# Side-chain choices in a minibinder for phosphoesterase HXTX

A tyrosine on a strand of phosphoesterase HXTX, from Halobacteriales, offers a binder both a backbone to pair with and an aromatic ring to lean against. Our 93-residue minibinder lays its own strand beside this tyrosine, while its helices cover a largely hydrophobic surface of the target. All structures here are computed, so every effect on binding is a prediction, not a measurement.

Target sequence: MVAKRLATDDHPASVVEARAREVLADQPAVAVRITGVDWFAEPTSGTAPVVYLAVESPGLHDLHRTLCDAFHTVPRLEGEEYTPHVTVARGGDRASGRRLLDRDIEPIEWVVDELAFYDAARVVESGRVSLG

Starting binder: GKEIILYPPFLPKTLIKLMKAVLKEYAKKKQQHQFIVNILNNEDPDPPEVEILFVFLLIKGVKIDYKKEIGKNPKKIRKAAKKVLKKEGVKVN

Predicted structure:
Amino acid sequence: MVAKRLATDDHPASVVEARAREVLADQPAVAVRITGVDWFAEPTSGTAPVVYLAVESPGLHDLHRTLCDAFHTVPRLEGEEYTPHVTVARGGDRASGRRLLDRDIEPIEWVVDELAFYDAARVVESGRVSLG
Amino acid sequence: GKEIILYPPFLPKTLIKLMKAVLKEYAKKKQQHQFIVNILNNEDPDPPEVEILFVFLLIKGVKIDYKKEIGKNPKKIRKAAKKVLKKEGVKVN
Repeated sequence: MVAKRLATDDHPASVVEARAREVLADQPAVAVRITGVDWFAEPTSGTAPVVYLAVESPGLHDLHRTLCDAFHTVPRLEGEEYTPHVTVARGGDRASGRRLLDRDIEPIEWVVDELAFYDAARVVESGRVSLG
Repeated sequence: GKEIILYPPFLPKTLIKLMKAVLKEYAKKKQQHQFIVNILNNEDPDPPEVEILFVFLLIKGVKIDYKKEIGKNPKKIRKAAKKVLKKEGVKVN
């Protein structure tokens, strides 16, 4: 479940992380709820379809918008089109994903009180920040 | 691409249970290997996709400390998943 992508094209990763920590200093912890299984037929990258768990979280949308005010908004993925989700399959059989949609799913809710910085170029977690 | 991904590092056990059910469903259709191969061949893996690899390893009985490995050592998780696929006769690039 991605909260925000932070570009490092113009600034080093350490500078981007330091700025993100400043932006997040007063952010509350956020409640998150899984509402069902869905899919992206035409993902922006990688193998289609993407089968995912849909997320409802007004707090996560608010946090994302706060970060979009401070950082570049990725076209088609972020801002108004931001769809928080947990990816569970790529290129898989849609019929199998659809059968999961037809099953009763026990509600899954939790509080996000911590975010991690994942350095995609180094393939490593570079830090964490607390919320609330 | 060159980016930092900001994401929640903790997944509740109930969510992991649901992710296991999804992957087992794809195993019934003989699609689990193709799905894992697709993730492993992604040049820019997101942390949520590394979490799927972790769930795959749990299904296969591989012991990995989620809190120590998934956020801090995604290369170890990917390597372990490749090793399982190779042991099962599946080619990975």

Each design makes one or two swaps in the working design, the best binder so far, and is compared with it.

## Design 1: L6->I and G71->K

Binder L6, in the strand, makes backbone hydrogen bonds with target A3 and K4 and rests against L67, L115 and F117. Binder G71, in helix 4, only grazes target V124 and E125.

The pair is predicted to strengthen binding, and this becomes the working design. I6 keeps the leucine's contacts and adds target L6, while K71 lies against target R128. Fuller packing at either position could account for the gain.

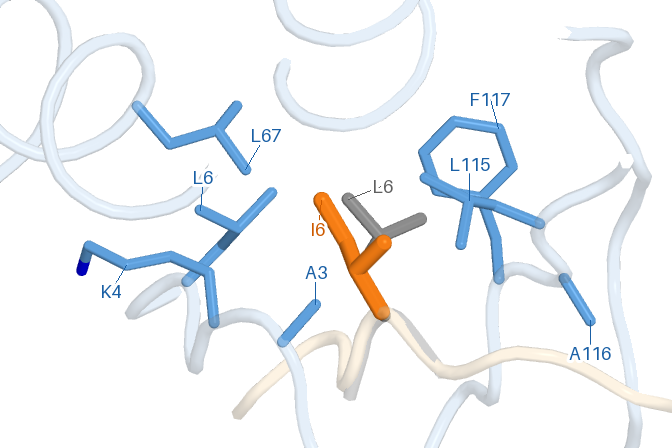
L6->I among target L6, L67, L115 and F117, with the old side chain gray, the new one orange and target residues blue. Here and below, any dashes link polar atoms that lie close in one sampled model; a bond that most other predictions lack is treated as absent in the text.

## Design 2: P48->I

Binder P48 sits in helix 3 and has no consistent contact with the target in the working design.

Predicted affinity is lower, so proline stays. I48 reaches target V86, but binder Y26 loses target G92 and binder K71 loses target R128. Proline restricts the backbone, and that may matter more here than an added hydrophobic contact.

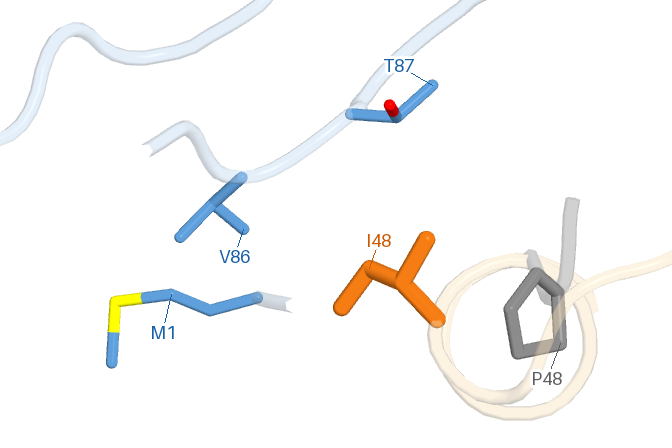
P48->I near target M1, V86 and T87, with the old binder laid onto the new pose.

## Design 3: M19->L

Binder M19 projects from helix 1 onto target V86.

The leucine variant is a poorer predicted binder and is set aside. L19 touches target L53 and V88 as well as V86, while binder P9 loses target E114. The longer contact list does not explain the drop; perhaps a branched side chain fits less easily than flexible methionine.

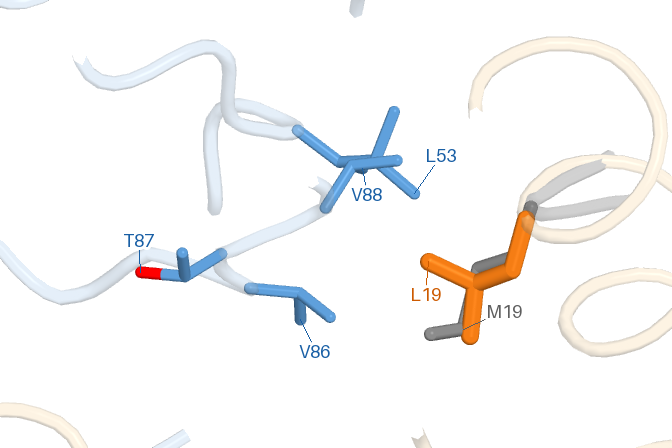
M19->L beside target L53, V86 and V88.

## Design 4: Y7->L and Y26->L

Binder Y7, in the strand, pairs its backbone with target A116, lies against A116 and Y118, and hydrogen-bonds to E125. Binder Y26, in helix 1, nestles among target V51, A89, G92, S96, G97 and L100.

Predicted affinity is about the same, and neither swap is kept. L7 retains only the backbone bond, and L26 touches only target L100. Binder F10 gains a contact with target R128, but the contacts do not clearly explain why so much lost packing is tolerated.

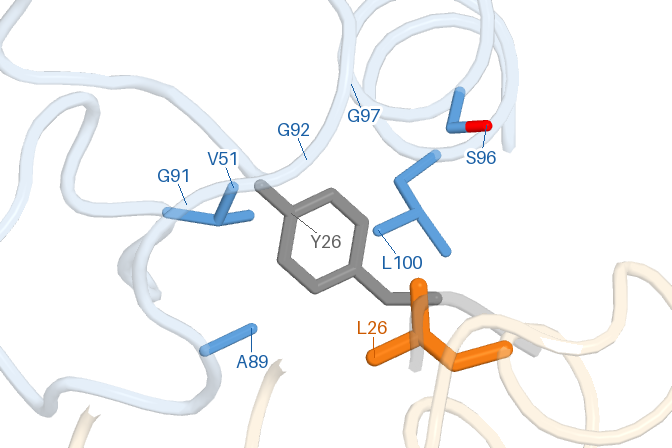
Y26->L among target V51, A89, S96 and L100.

## Design 5: I6->N and F35->W

Binder I6 pairs with the backbone of target A3 and K4 and sits among L6, L67, L115 and F117. Binder F35, in helix 2, covers target V88, A89 and R90.

This design scores about level with the working design, which stays. The pose shifts: N6 now hydrogen-bonds to target M1, W110 and E114, the start of the binder changes backbone partners, and W35 touches only target A89. A polar side chain may be ill suited to the original hydrophobic pocket, and the tie says little about either swap in the old pose.

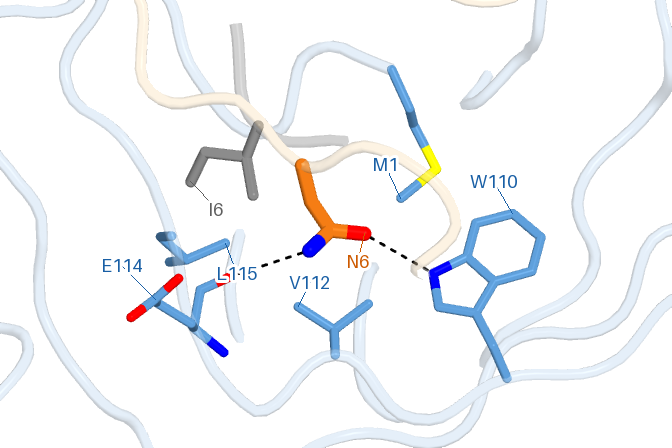
I6->N near target M1, W110, V112 and E114, with the old binder laid onto the new pose.

## Design 6: Y26->L

This swap now comes alone. The ring of binder Y26 spans the target surface from V51 and A89 to S96, G97 and L100.

The swap is predicted to weaken binding and is dropped. L26 merely brushes target A89, and binder K29 comes close to the like-charged target R99. Leucine probably fills this space less well than tyrosine, although the tie in design 4 suggests that the cost depends on the rest of the binder.

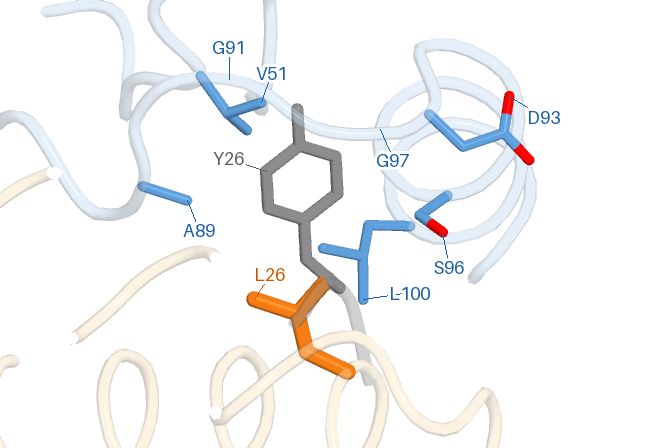
Y26->L beside target V51, A89, G97 and L100.

## Design 7: M19->I

The unbranched side chain of binder M19 rests on target V86.

Predicted affinity is far lower, and methionine remains. I19 contacts target V88 instead, and binder Y26 loses target G92. Isoleucine branches closer to the backbone than leucine and is less favorable in a helix. Both results fit the idea that this position needs a slender, adaptable side chain.

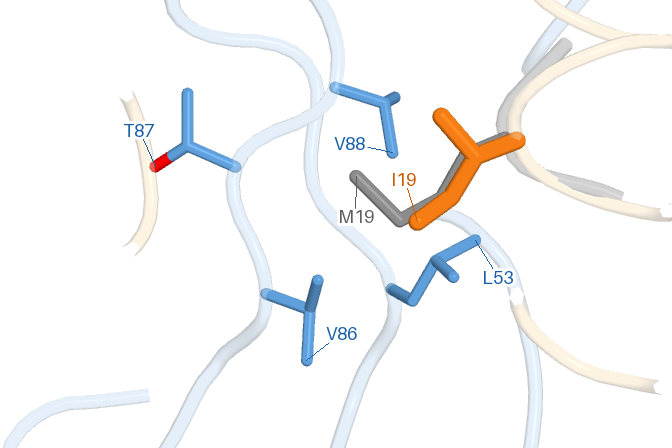
M19->I near target L53, V86 and V88.

## Design 8: Y26->Q and K71->E

Binder Y26 fills the hollow around target A89 and L100, while binder K71 lies alongside target R128.

Together the swaps are predicted to impair binding, so both are discarded. E71 forms a salt bridge with target R128, but Q26 keeps only target L100. Lost aromatic packing plausibly outweighs the new charge pair, though the two effects are not separated here.

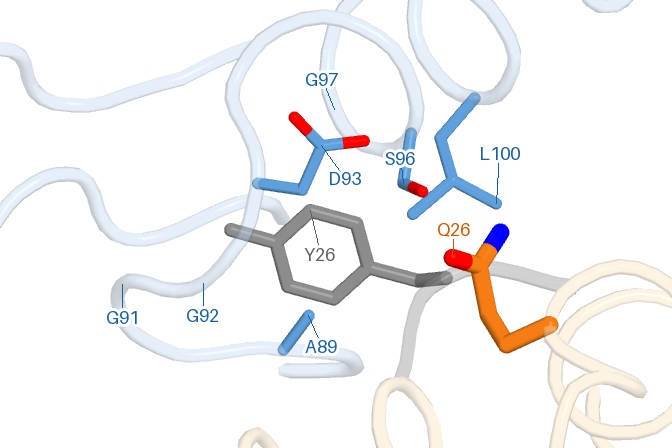
Y26->Q among target A89, G92, S96 and L100.

## Design 9: Y26->Q and P48->M

Binder Y26 has its broad footprint between target V51 and L100, whereas binder P48 lacks a regular partner.

The combination scores below the working design and is not kept. Q26 touches only target A89, and M48 reaches target M1 and V86. Either swap could be responsible, since replacing the tyrosine or the proline alone also lowers predicted affinity in designs 6 and 2.

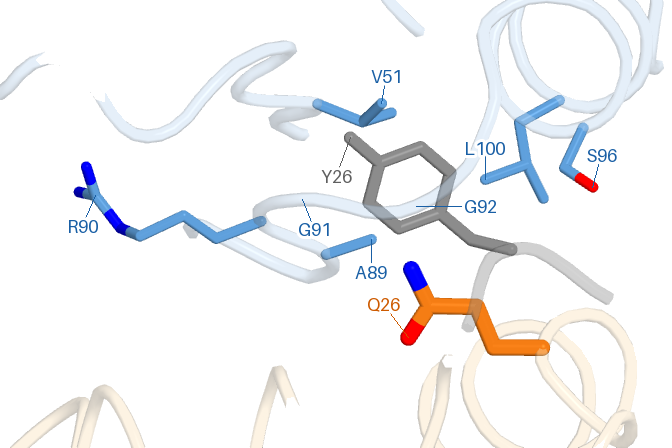
Y26->Q near target V51, A89, G92 and L100.

## Design 10: D44->K

Binder D44, in the loop before helix 3, forms a salt bridge with target R90.

Reversing the charge is predicted to improve binding, and K44 joins the working design. The lysine hydrogen-bonds to the backbone of target A121 and lies against V123, while the backbone of binder P45 gains a hydrogen bond to target Y118. Lysine combines a long hydrocarbon stem with a polar tip, which may help the loop settle on this patch.

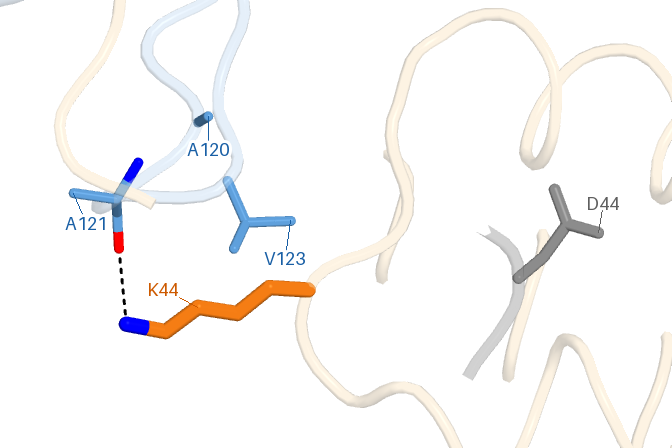
D44->K near target A120, A121 and V123, with the old binder laid onto the new pose.

## Design 11: P45->S

Binder P45, in the same loop, hydrogen-bonds through its backbone to target Y118.

Serine gives a much poorer predicted binder, so proline is retained. S45 hardly reaches Y118, and binder K44 loses both target A121 and V123. The rigid proline ring probably holds the loop in the shape its neighbor needs.

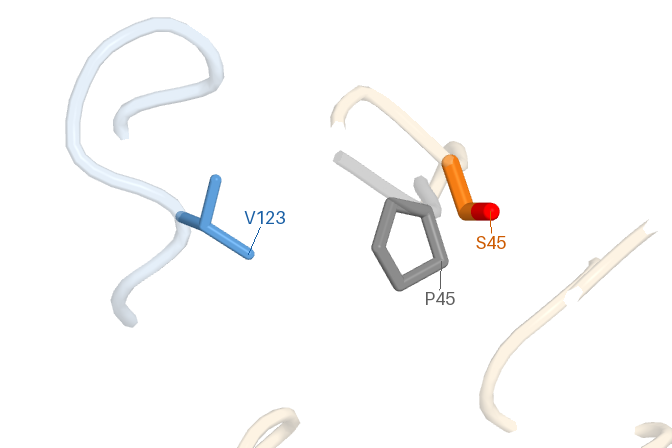
P45->S with target V123.

## Design 12: K44->L

Binder K44 bonds to the backbone of target A121 and leans on V123.

This swap is predicted to weaken binding greatly, and lysine stays. L44 makes neither contact and only skims target A120. Hydrophobic bulk alone seems insufficient: like aspartate, leucine lacks lysine's reach and its hydrogen-bond-donating tip.

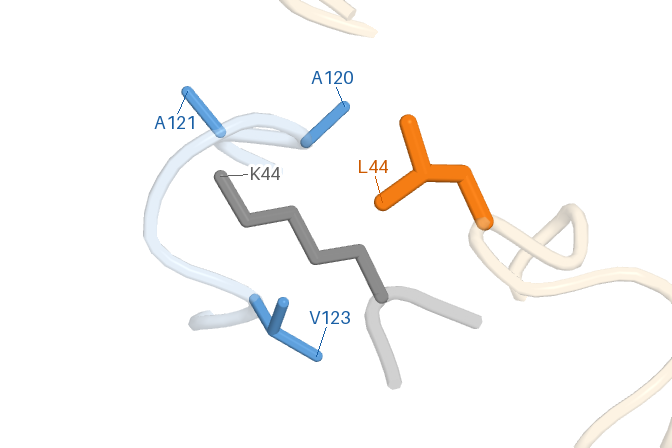
K44->L beside target A120, A121 and V123.

## Design 13: Y7->F

In the present working design, binder Y7 pairs with the backbone of target A116 and rests against A116 and Y118.

Predicted binding is essentially unchanged, and Y7 stays. F7 preserves all these contacts, which suggests that the hydroxyl group contributes little.

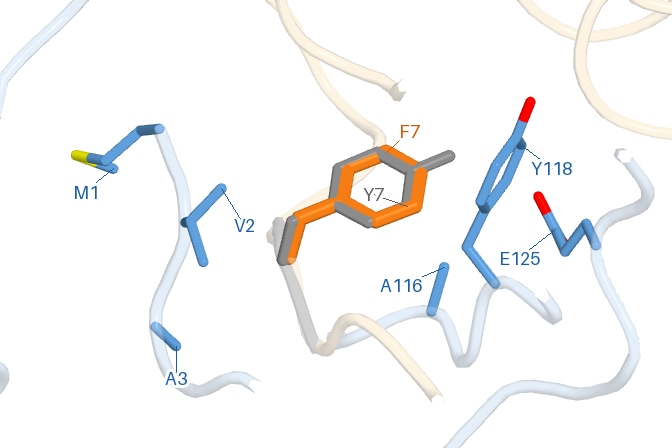
Y7->F near target A116, Y118 and E125.

## Design 14: Y7->D

Binder Y7 ends the strand, lying against target A116 and Y118.

The aspartate variant scores far below the working design and is discarded. The pose shifts, and D7 loses the backbone pairing with target A116. It forms a salt bridge with target R128 but also sits near the negative E125. Phenylalanine, and leucine in design 4, both preserve the pairing, so a short, charged side chain seems to be what unsettles the strand.

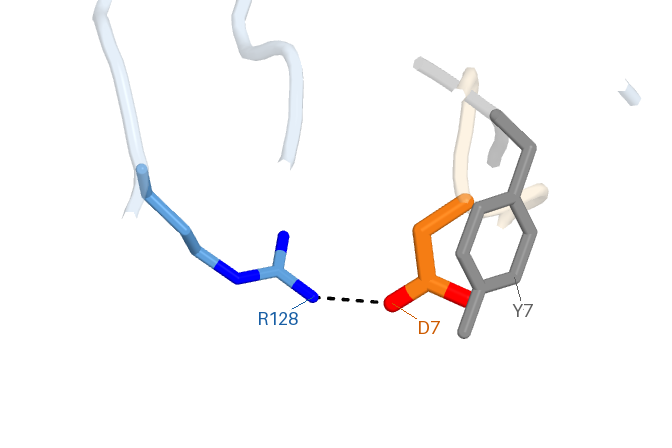
Y7->D near target R128, with the old binder laid onto the new pose.

## Design 15: E3->R

Binder E3, at the start of the strand, forms a salt bridge with target R5 and uses its backbone to bond with T8 and A120.

Predicted affinity hardly moves, and E3 is kept. R3 places a positive charge near target R5, and binder D46 also loses its salt bridge to that residue. The backbone bonds survive and R3 adds packing against target A120, which may offset the less favorable charges.

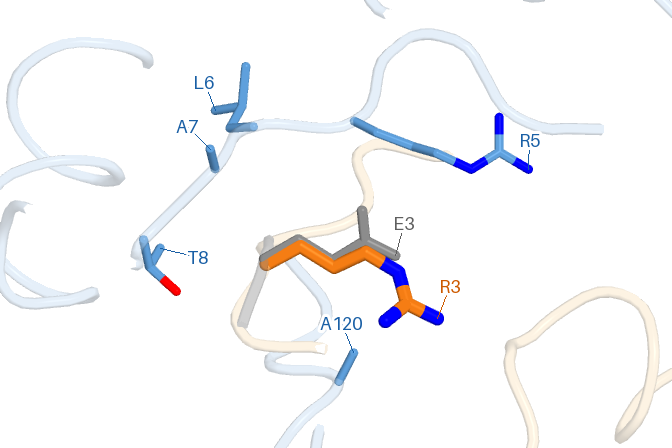
E3->R beside target R5, T8 and A120.

## Design 16: E3->H

Binder E3 meets target R5 through its side chain, and T8 and A120 through its backbone.

The histidine variant is a comparable predicted binder and is not adopted. H3 gives up the salt bridge, keeps the backbone bonds and rests on target A120. With three quite different side chains scoring alike, this position probably contributes mainly through its backbone.

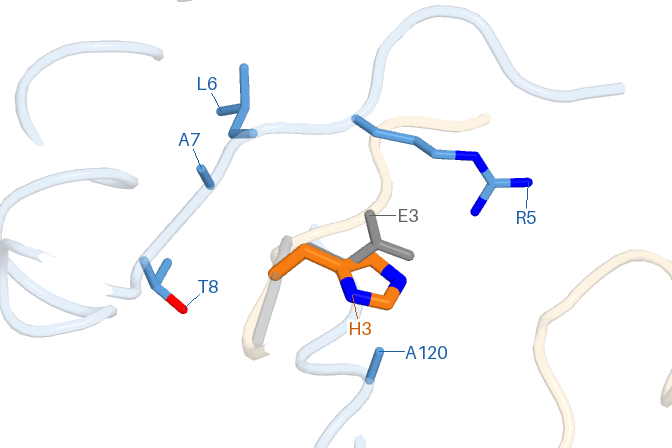
E3->H near target R5, T8 and A120.

## Design 17: F35->I

The ring of binder F35 extends from helix 2 over target V88, A89 and R90.

Predicted affinity is higher, and I35 enters the working design. It touches only target A89, but helix 1 gains contacts: binder V22 with target R103, binder L23 with target V88, and binder Y26 with target G92. The smaller side chain may let the neighboring helix sit closer to the target.

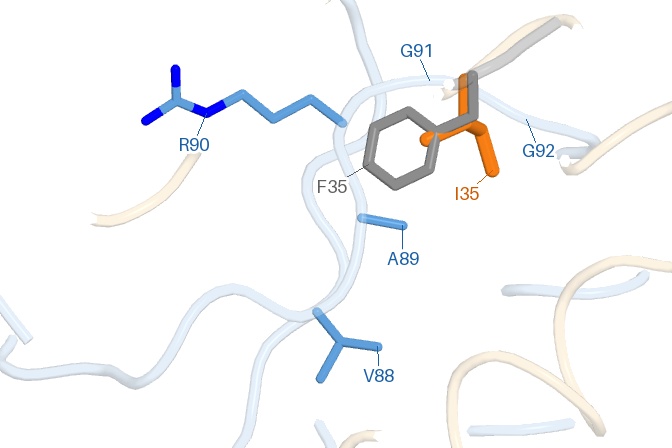
F35->I beside target V88, A89 and R90.

## Design 18: G1->S

Binder G1, at the amino terminus, shares a backbone hydrogen bond with target A121.

The swap makes no clear difference to predicted binding, so glycine remains. S1 loses the bond and is only loosely in touch with target A120 and A121. Chain ends are often mobile, which may be why this bond counts for little.

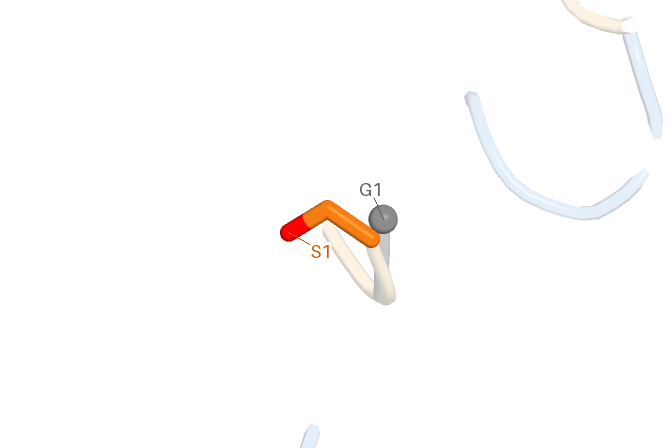
G1->S, with no target residue close enough to be drawn.

## Design 19: T14->K and K71->G

Binder T14, in helix 1, touches target I108. Binder K71 lies against target R128, bringing two positive charges together.

The pair scores about the same as the working design and is not carried forward. K14 still touches I108, and G71 forms a backbone hydrogen bond with target E125. Lysine at position 71 may therefore be dispensable, although the accompanying swap could mask a cost.

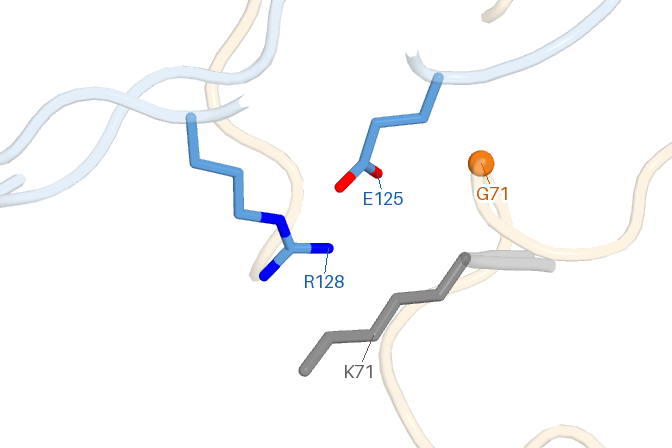
K71->G near target E125 and R128.

## The best design

Design 17 is the best of the series and a far better predicted binder than the start, with a confidently modeled interface. It carries L6->I, F35->I, D44->K and G71->K.

Final binder: GKEIIIYPPFLPKTLIKLMKAVLKEYAKKKQQHQIIVNILNNEKPDPPEVEILFVFLLIKGVKIDYKKEIKKNPKKIRKAAKKVLKKEGVKVN

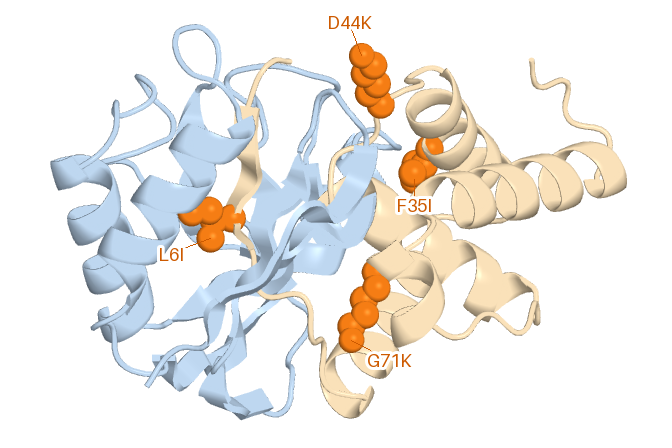
The whole final complex, with the target pale blue, the binder pale orange and the side chains that differ from the start as orange spheres.

## What this target wants from a binder

The predictions favor a binder strand that pairs with the target backbone on both sides, along A3 to T8 and A116 to A120. Binder I4, I5 and I6 supply hydrophobic packing. Position 7 accepts tyrosine or phenylalanine, while aspartate there is strongly disfavored. Position 3 tolerates either charge.

Along helix 1, the models place binder L15, L18 and V22 on the target's hydrophobic surface. They favor flexible methionine at 19 over leucine and especially isoleucine, and generally favor tyrosine at 26 over leucine or glutamine. At position 35 in helix 2, isoleucine is preferred to the bulkier phenylalanine.

Around the start of helix 3, the predictions favor lysine at binder position 44, reaching target A121 and V123, with prolines at 45 and 48. They argue against aspartate or leucine at 44 and against the tested replacements of either proline. They also caution against judging a swap by its own contacts alone, since a side chain can gain a partner while the binder as a whole loses predicted affinity.